The target is dipicolinate synthase from Gammaproteobacteria, possibly just one domain of it.

Target sequence: MANPPTEELTILRWPEVSKRTGYKSKSHVEQLEKKGLFPPSVKIGSRAKGWVSVEITEWIQERIAESRGKMGDAA

Starting binder sequence: QSAQERFVELLRQFTRIHREFREAGASERLIQELIALQQDVKNAFFLGGSFNYERHLRELNNFARRARREMAQ

Co-folded model of the target and the binder:
């Protein structure tokens, strides 16, 4: 068990989000975002958007915890 | 504690409150209002330089208190 160094606070563009999350469809992720099921993006210019790295990490960690059944662990 | 550390802490609070609201069955309007507050914080930090941890936290807490009362009815 090792804590990584403090995560760098960065803005991730879609290719990095896709690589980290495994989602292949940007439009699908955008629909999840509108439903509040994925971290909302930020606009970083008139035509660009990205996702905050810390929020993506937390989202992934929650998905891992749900997969391991930690939300249902009563003991 | 640096401004960056406070910003990250605030983002984590938004994430936890969002999950709380979803589990409580919060209306779409309340979810969208929470998202709008979250986006205001991110814009203040990344774009405008107007980030103020204490003000953002107060706004979040005031909103969450009102929303929780609404959901409890």
């Amino acid at each position: 068990m090792a804590n990584p160094p403090t995560e760098e606070l960065t803005i991730l563009r879609w290719p990095e989000v896709s690589k980290r999350t495994g989602y292949k469809s940007k439009s699908h992720v955008e629909q999840l975002e509108k439903k509040g099921l994925f971290p909302p993006s930020v606009k970083i210019g008139s035509r660009a958007k990205g996702w905050v790295s810390v929020e993506i990490t937390e989202w992934i960690q929650e998905r891992i915890a749900e997969s391991r059944g930690k939300m249902g662990d009563a003991a | 504690q640096s401004a960056q550390e406070r910003f990250v802490e605030l983002l984590r609070q938004f994430t936890r409150i969002h999950r709380e609201f979803r589990e409580a069955g919060a209306s779409e309007r309340l979810i969208q209002e929470l998202i709008a507050l979250q986006q205001d914080v991110k814009n203040a930090f990344f774009l405008g330089g107007s980030f103020n941890y204490e003000r953002h936290l107060r706004e979040l807490n005031n909103f969450a208190r009102r929303a929780r009362r609404e959901m409890a009815q």

Every structure and binding outcome described here comes from computation, not measurement.

## Candidate 1: Phe7 to Trp

Phe7, in the binder's first helix, packs against target Leu9. Per the model, swapping it for Trp probably lowers affinity sharply. No reliable bound structure emerges, perhaps because the larger indole ring does not fit. The starting design remains the incumbent.

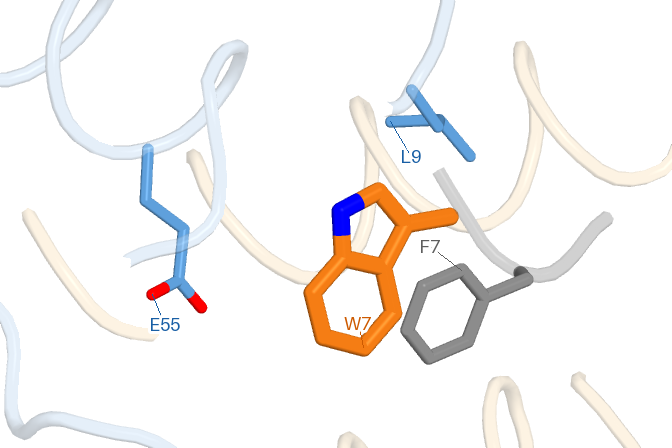
Phe7 to Trp near target Leu9 and Glu55, with the old side chain gray, the new one orange and target residues blue. These views use one predicted model apiece and draw its polar contacts as dashes; a bond that most other predictions lack is treated as absent in the text.

## Candidate 2: Lys42 to Val

Binder Lys42, in the second helix, hydrogen-bonds to the backbone of target Pro40, lies against target Val42 and Glu55, and forms a salt bridge with that glutamate. Engineered into the incumbent, Val is predicted to tighten binding greatly.

The new valine meets the target's Val42 and Val52, and the binder shifts. Its Arg22 now reaches target Lys34 and Lys35, and its Asn43 bonds to the backbone of target Lys43, while its Thr15 and His18 lose their contacts. A compact hydrophobic group likely suits this nonpolar patch better than a long charged one, even at the price of a salt bridge. This candidate becomes the incumbent.

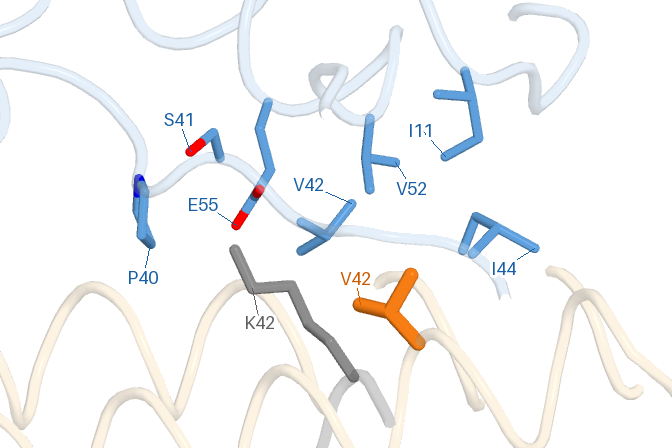
Lys42 to Val, with target residues including Pro40, Val42, Val52 and Glu55.

## Candidate 3: Ile31 to Val

Ile31, in the binder's second helix, has no stable contact with the target. With Val in its place, predicted affinity is far below the incumbent's. Valine makes no stable contact either, so the interface offers no explanation. The missing methylene may matter to the binder's own packing. Ile31 stays.

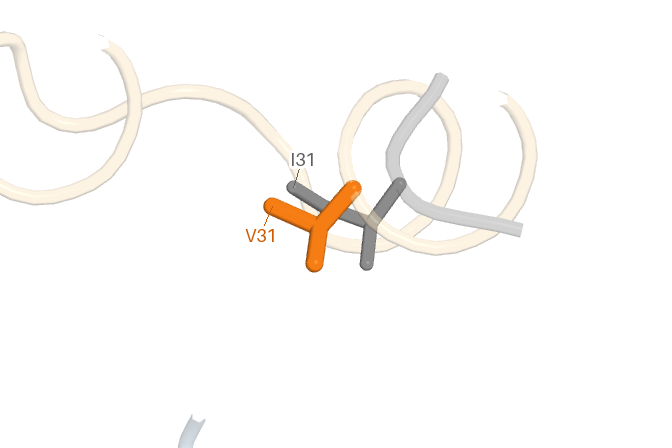
Ile31 to Val, with no target residue near enough to draw.

## Candidate 4: Gln4 to Phe

Gln4, near the start of the binder's first helix, rests on target Leu9. In terms of predicted binding, Phe makes the binder far inferior to the incumbent. The model cannot place it on the target with confidence. A neighboring leucine might seem to invite an aromatic ring, but this spot may favor something flexible and polar. Gln4 is kept.

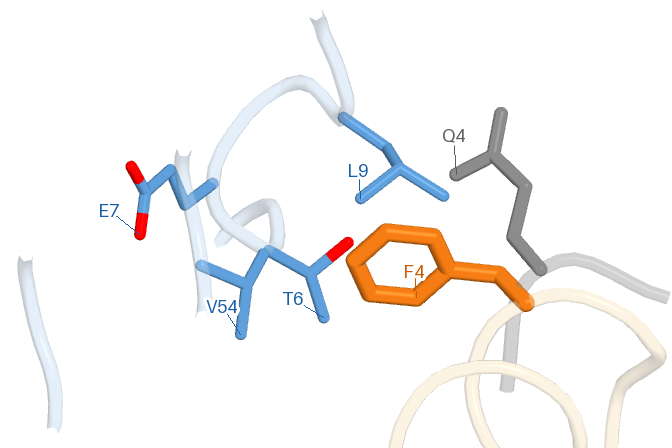
Gln4 to Phe beside target Thr6, Glu7, Leu9 and Val54.

## Candidate 5: Arg19 to Glu

Arg19, in the binder's first helix, forms a salt bridge with target Glu62. The Glu variant is predicted to be a worse binder than the incumbent.

Glu19 finds no lasting partner. Binder Val8 and Arg22 also lose contacts, though Gln32 and Gln38 gain some. Repulsion between the two glutamates is the likely cause, and the swap is dropped.

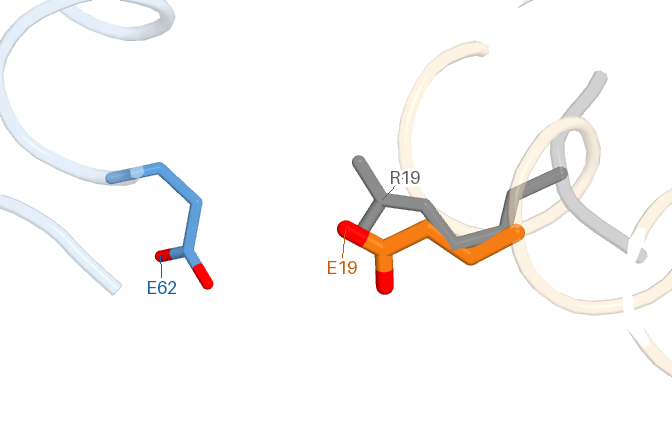
Arg19 to Glu opposite target Glu62.

## Candidate 6: Leu11 to His

Leu11, in the binder's first helix, packs against target Glu55. When it becomes His, computed affinity falls steeply. No dependable binding arrangement is found. Histidine could in principle bond to glutamate, but the site seems to need leucine's nonpolar shape. The incumbent stands.

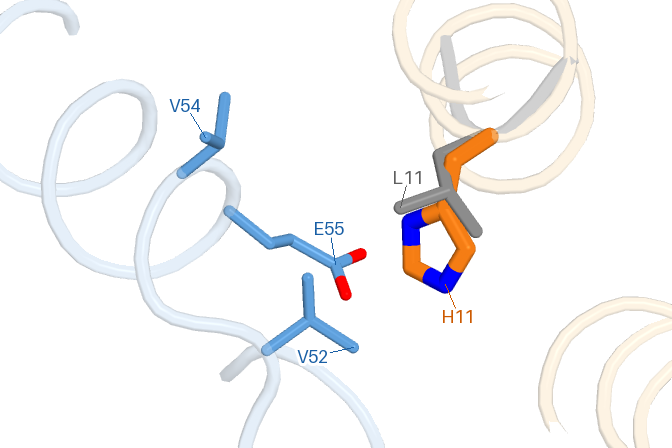
Leu11 to His near target Val52, Val54 and Glu55.

## Candidate 7: Phe46 to Leu

Phe46, in the binder's second helix, covers target Leu9, Thr10, Ile11, Ile44 and Val52. Per the model, Leu here probably lowers affinity by a wide margin. The complex is no longer confidently predicted. Leucine is hydrophobic too, but presumably cannot span this surface as a flat ring does. Phe46 stays.

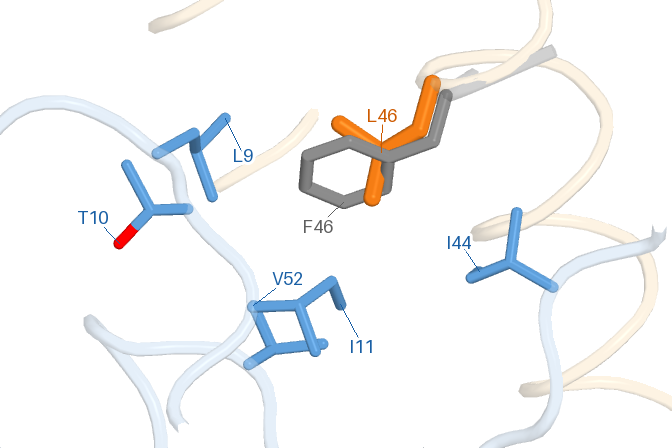
Phe46 to Leu among target Leu9, Thr10, Ile11, Ile44 and Val52.

## Candidate 8: Gln38 to Leu

Gln38, in the binder's second helix, hydrogen-bonds to target Glu55. Built into the incumbent, Leu is predicted to loosen binding severely. The model settles on no convincing complex. Leucine cannot donate a hydrogen bond, so it may leave the glutamate partly covered and short of a partner. The swap is discarded.

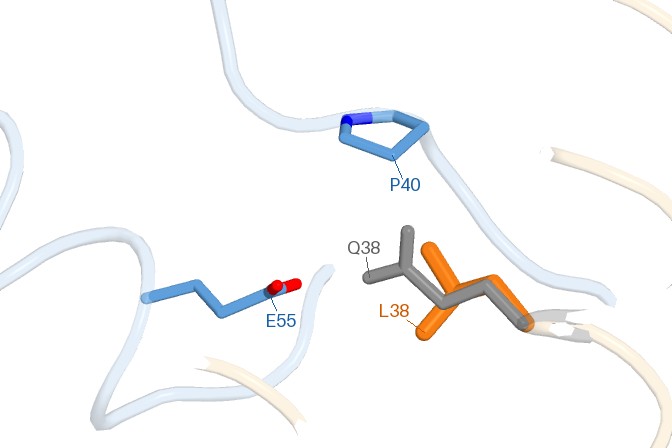
Gln38 to Leu, with the variant overlaid on the earlier design's pose near target Pro40 and Glu55.

## Candidate 9: Leu47 to Phe

Leu47, in the binder's second helix, lies against target Ile44. With Phe there, predicted affinity improves over the incumbent's.

The ring only grazes target Ile11 and Lys43, and binder Asn43 loses its backbone hydrogen bond, so the contacts do not readily explain the gain. The candidate, carrying Val42 and Phe47, becomes the incumbent.

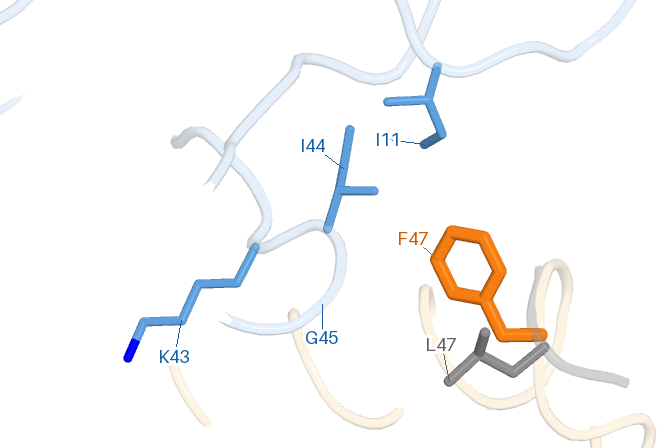
Leu47 to Phe near target Ile11, Lys43, Ile44 and Gly45.

## Candidate 10: Arg19 to Lys

Binder Arg19 still forms its salt bridge with target Glu62. In terms of predicted binding, Lys leaves the binder about on par with the incumbent.

Lysine makes only slight contact with Glu62. Taken with the glutamate result, this suggests that the charge matters more than a precisely formed bridge. With no clear gain, Arg19 is retained.

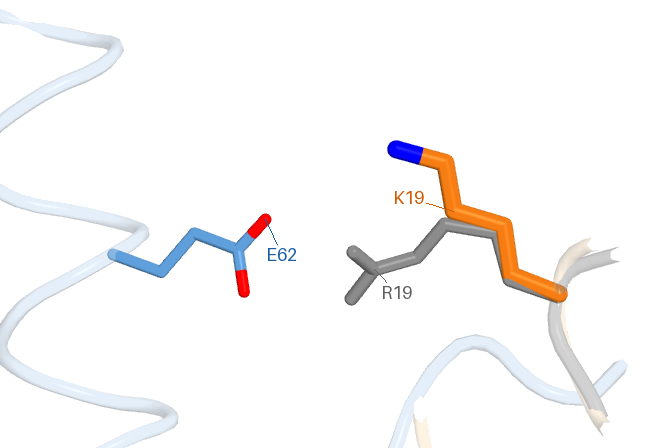
Arg19 to Lys opposite target Glu62.

## Candidate 11: Leu11 to Arg

In the incumbent, binder Leu11 touches both Val52 and Glu55 of the target. The Arg variant is modelled as a far worse binder.

Arginine forms a salt bridge with Glu55 but gives up Val52. Binder Val42 also loses Val52, Gln38 loses its bond to Glu55, and Arg19 loses Glu62, while Arg22 gains a backbone bond to target Lys35. The new charge pair apparently cannot repay the disruption around it. Leu11 stays.

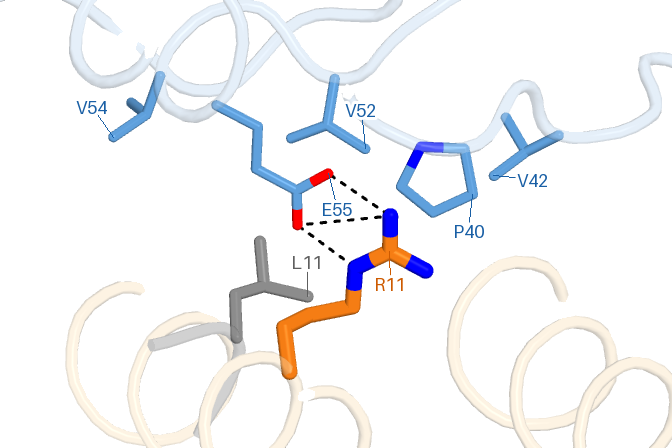
Leu11 to Arg, with target residues including Val42, Val52 and Glu55.

## Candidate 12: Leu11 to His

Binder Leu11, lying against target Val52 and Glu55, is swapped for His again, now with Phe47 present. Predicted affinity falls far below the incumbent's.

Histidine merely brushes both residues. Binder Val42 and Phe46 lose their hold on Val52, although Gln4 and Phe47 pick up contacts elsewhere. As with arginine, a polar side chain here seems to unsettle the hydrophobic cluster around Val52. The incumbent is unchanged.

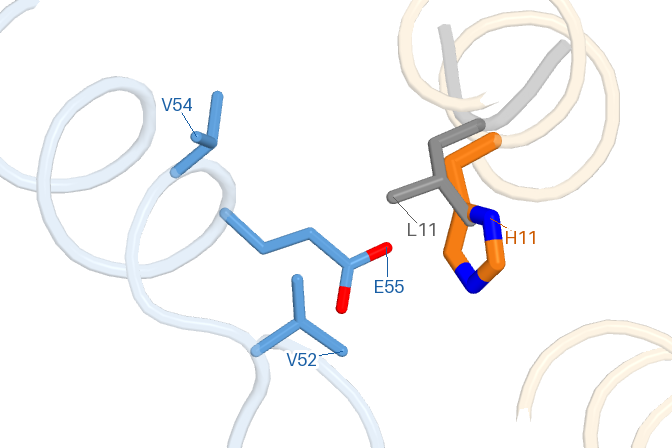
Leu11 to His beside target Val52, Val54 and Glu55.

## Candidate 13: Phe46 to Leu

Binder Phe46 now sits on target Leu9, Thr10, Ile11 and Val52, and Leu is tried with Phe47 next door. Per the model, the swap probably lowers affinity drastically. Again no trustworthy complex results, suggesting that the neighboring ring cannot stand in for this one. Phe46 is kept.

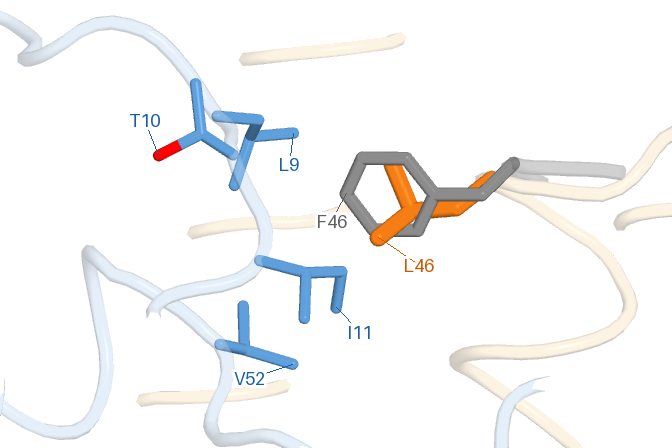
Leu in place of Phe46, near target Leu9, Thr10, Ile11 and Val52.

## Candidate 14: Phe46 to Tyr

Tyr adds a hydroxyl to the binder ring that contacts target Leu9, Thr10, Ile11 and Val52. Introduced into the incumbent, it is expected to loosen binding, though less than Leu does.

Tyrosine still packs on Leu9 and Ile11 and gains a hydrogen bond to the Leu9 backbone. However, it loses Thr10 and Val52, and binder Val42 loses Val52 too. Accommodating the hydroxyl probably displaces the ring. The swap is not adopted.

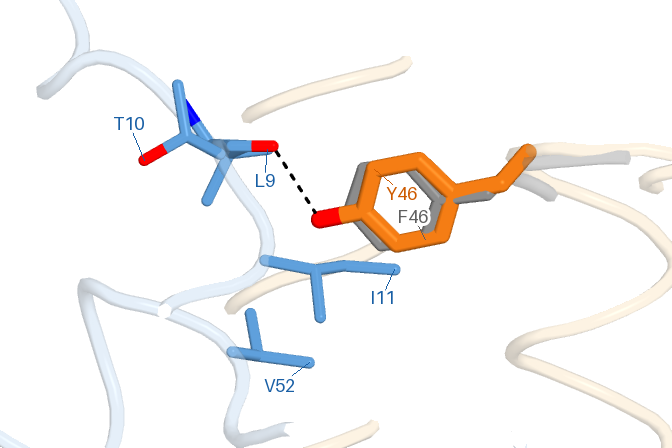
Phe46 to Tyr among target Leu9, Thr10, Ile11 and Val52.

## Candidate 15: Phe46 to Val

Val replaces the same binder ring over target Leu9, Thr10, Ile11 and Val52. Predicted affinity is greatly diminished relative to the incumbent's. The model yields no credible docking, consistent with aliphatic side chains being too small for this patch. Phe46 remains.

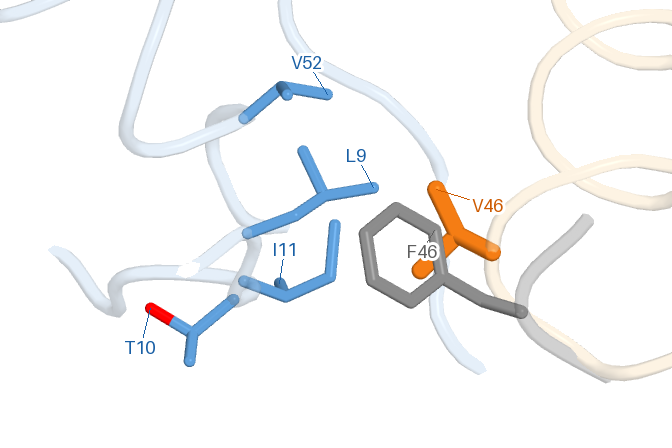
Phe46 to Val near target Leu9, Thr10, Ile11 and Val52.

## Candidate 16: Gln38 to His

Binder Gln38 still hydrogen-bonds to target Glu55. In terms of predicted binding, His makes the binder superior to the incumbent.

Histidine keeps that bond and also packs against target Pro40 and Glu55. Binder Arg12 adds packing on target Glu58, while Leu11 slips off Val52. Compared with leucine, which offers only nonpolar surface, the imidazole likely succeeds by combining packing with hydrogen bonding. This candidate becomes the incumbent.

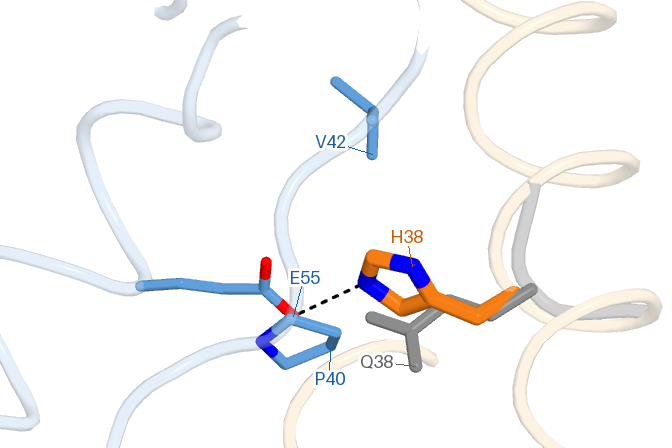
Gln38 to His near target Pro40, Val42 and Glu55.

## What the target asks of a binder

The best design carries Gln38 to His, Lys42 to Val and Leu47 to Phe. Its interface is confidently modelled, and it is predicted to bind far better than the starting design.

Final binder sequence: QSAQERFVELLRQFTRIHREFREAGASERLIQELIALHQDVVNAFFFGGSFNYERHLRELNNFARRARREMAQ

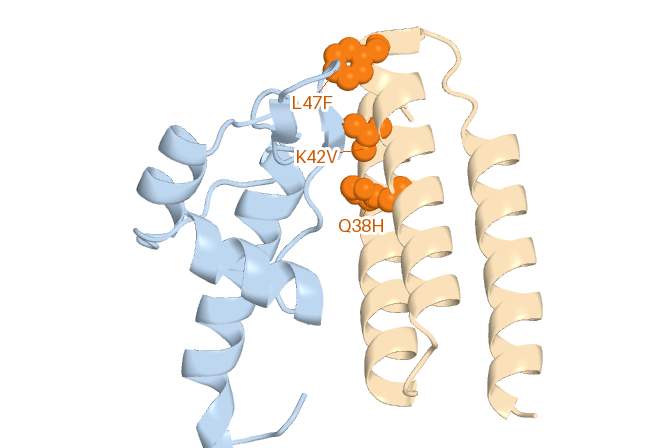
The final complex, with the target pale blue, the binder pale orange and the side chains changed from the start shown as orange spheres.

The predictions favor a closely fitted hydrophobic center. Binder Phe46 covers target Leu9, Thr10, Ile11 and Val52, and a compact valine at binder position 42 meets the target's Val42 and Val52. Binder Phe47 adds contact with Ile11, while Gln4, Phe7, Val8 and Phe45 gather around Leu9.

Along the target's acidic helix, they favor a hydrogen-bonding ring at binder position 38 and leucine at 11, both against Glu55, and Arg or Lys at 19 opposite Glu62. Binder Arg12 pairs with Glu58, and Arg22 and Gln39 bond to the target backbone, though these positions are untested.

The models disfavor bulkier rings at binder positions 4 and 7, polar residues at 11, negative charge at 19, leucine at 38, and Leu, Val or Tyr at 46. They also disfavor trimming Ile31, even though it makes no stable contact with the target. Above all, they suggest that an added salt bridge or hydrogen bond is a poor trade when it costs packing on target Val52.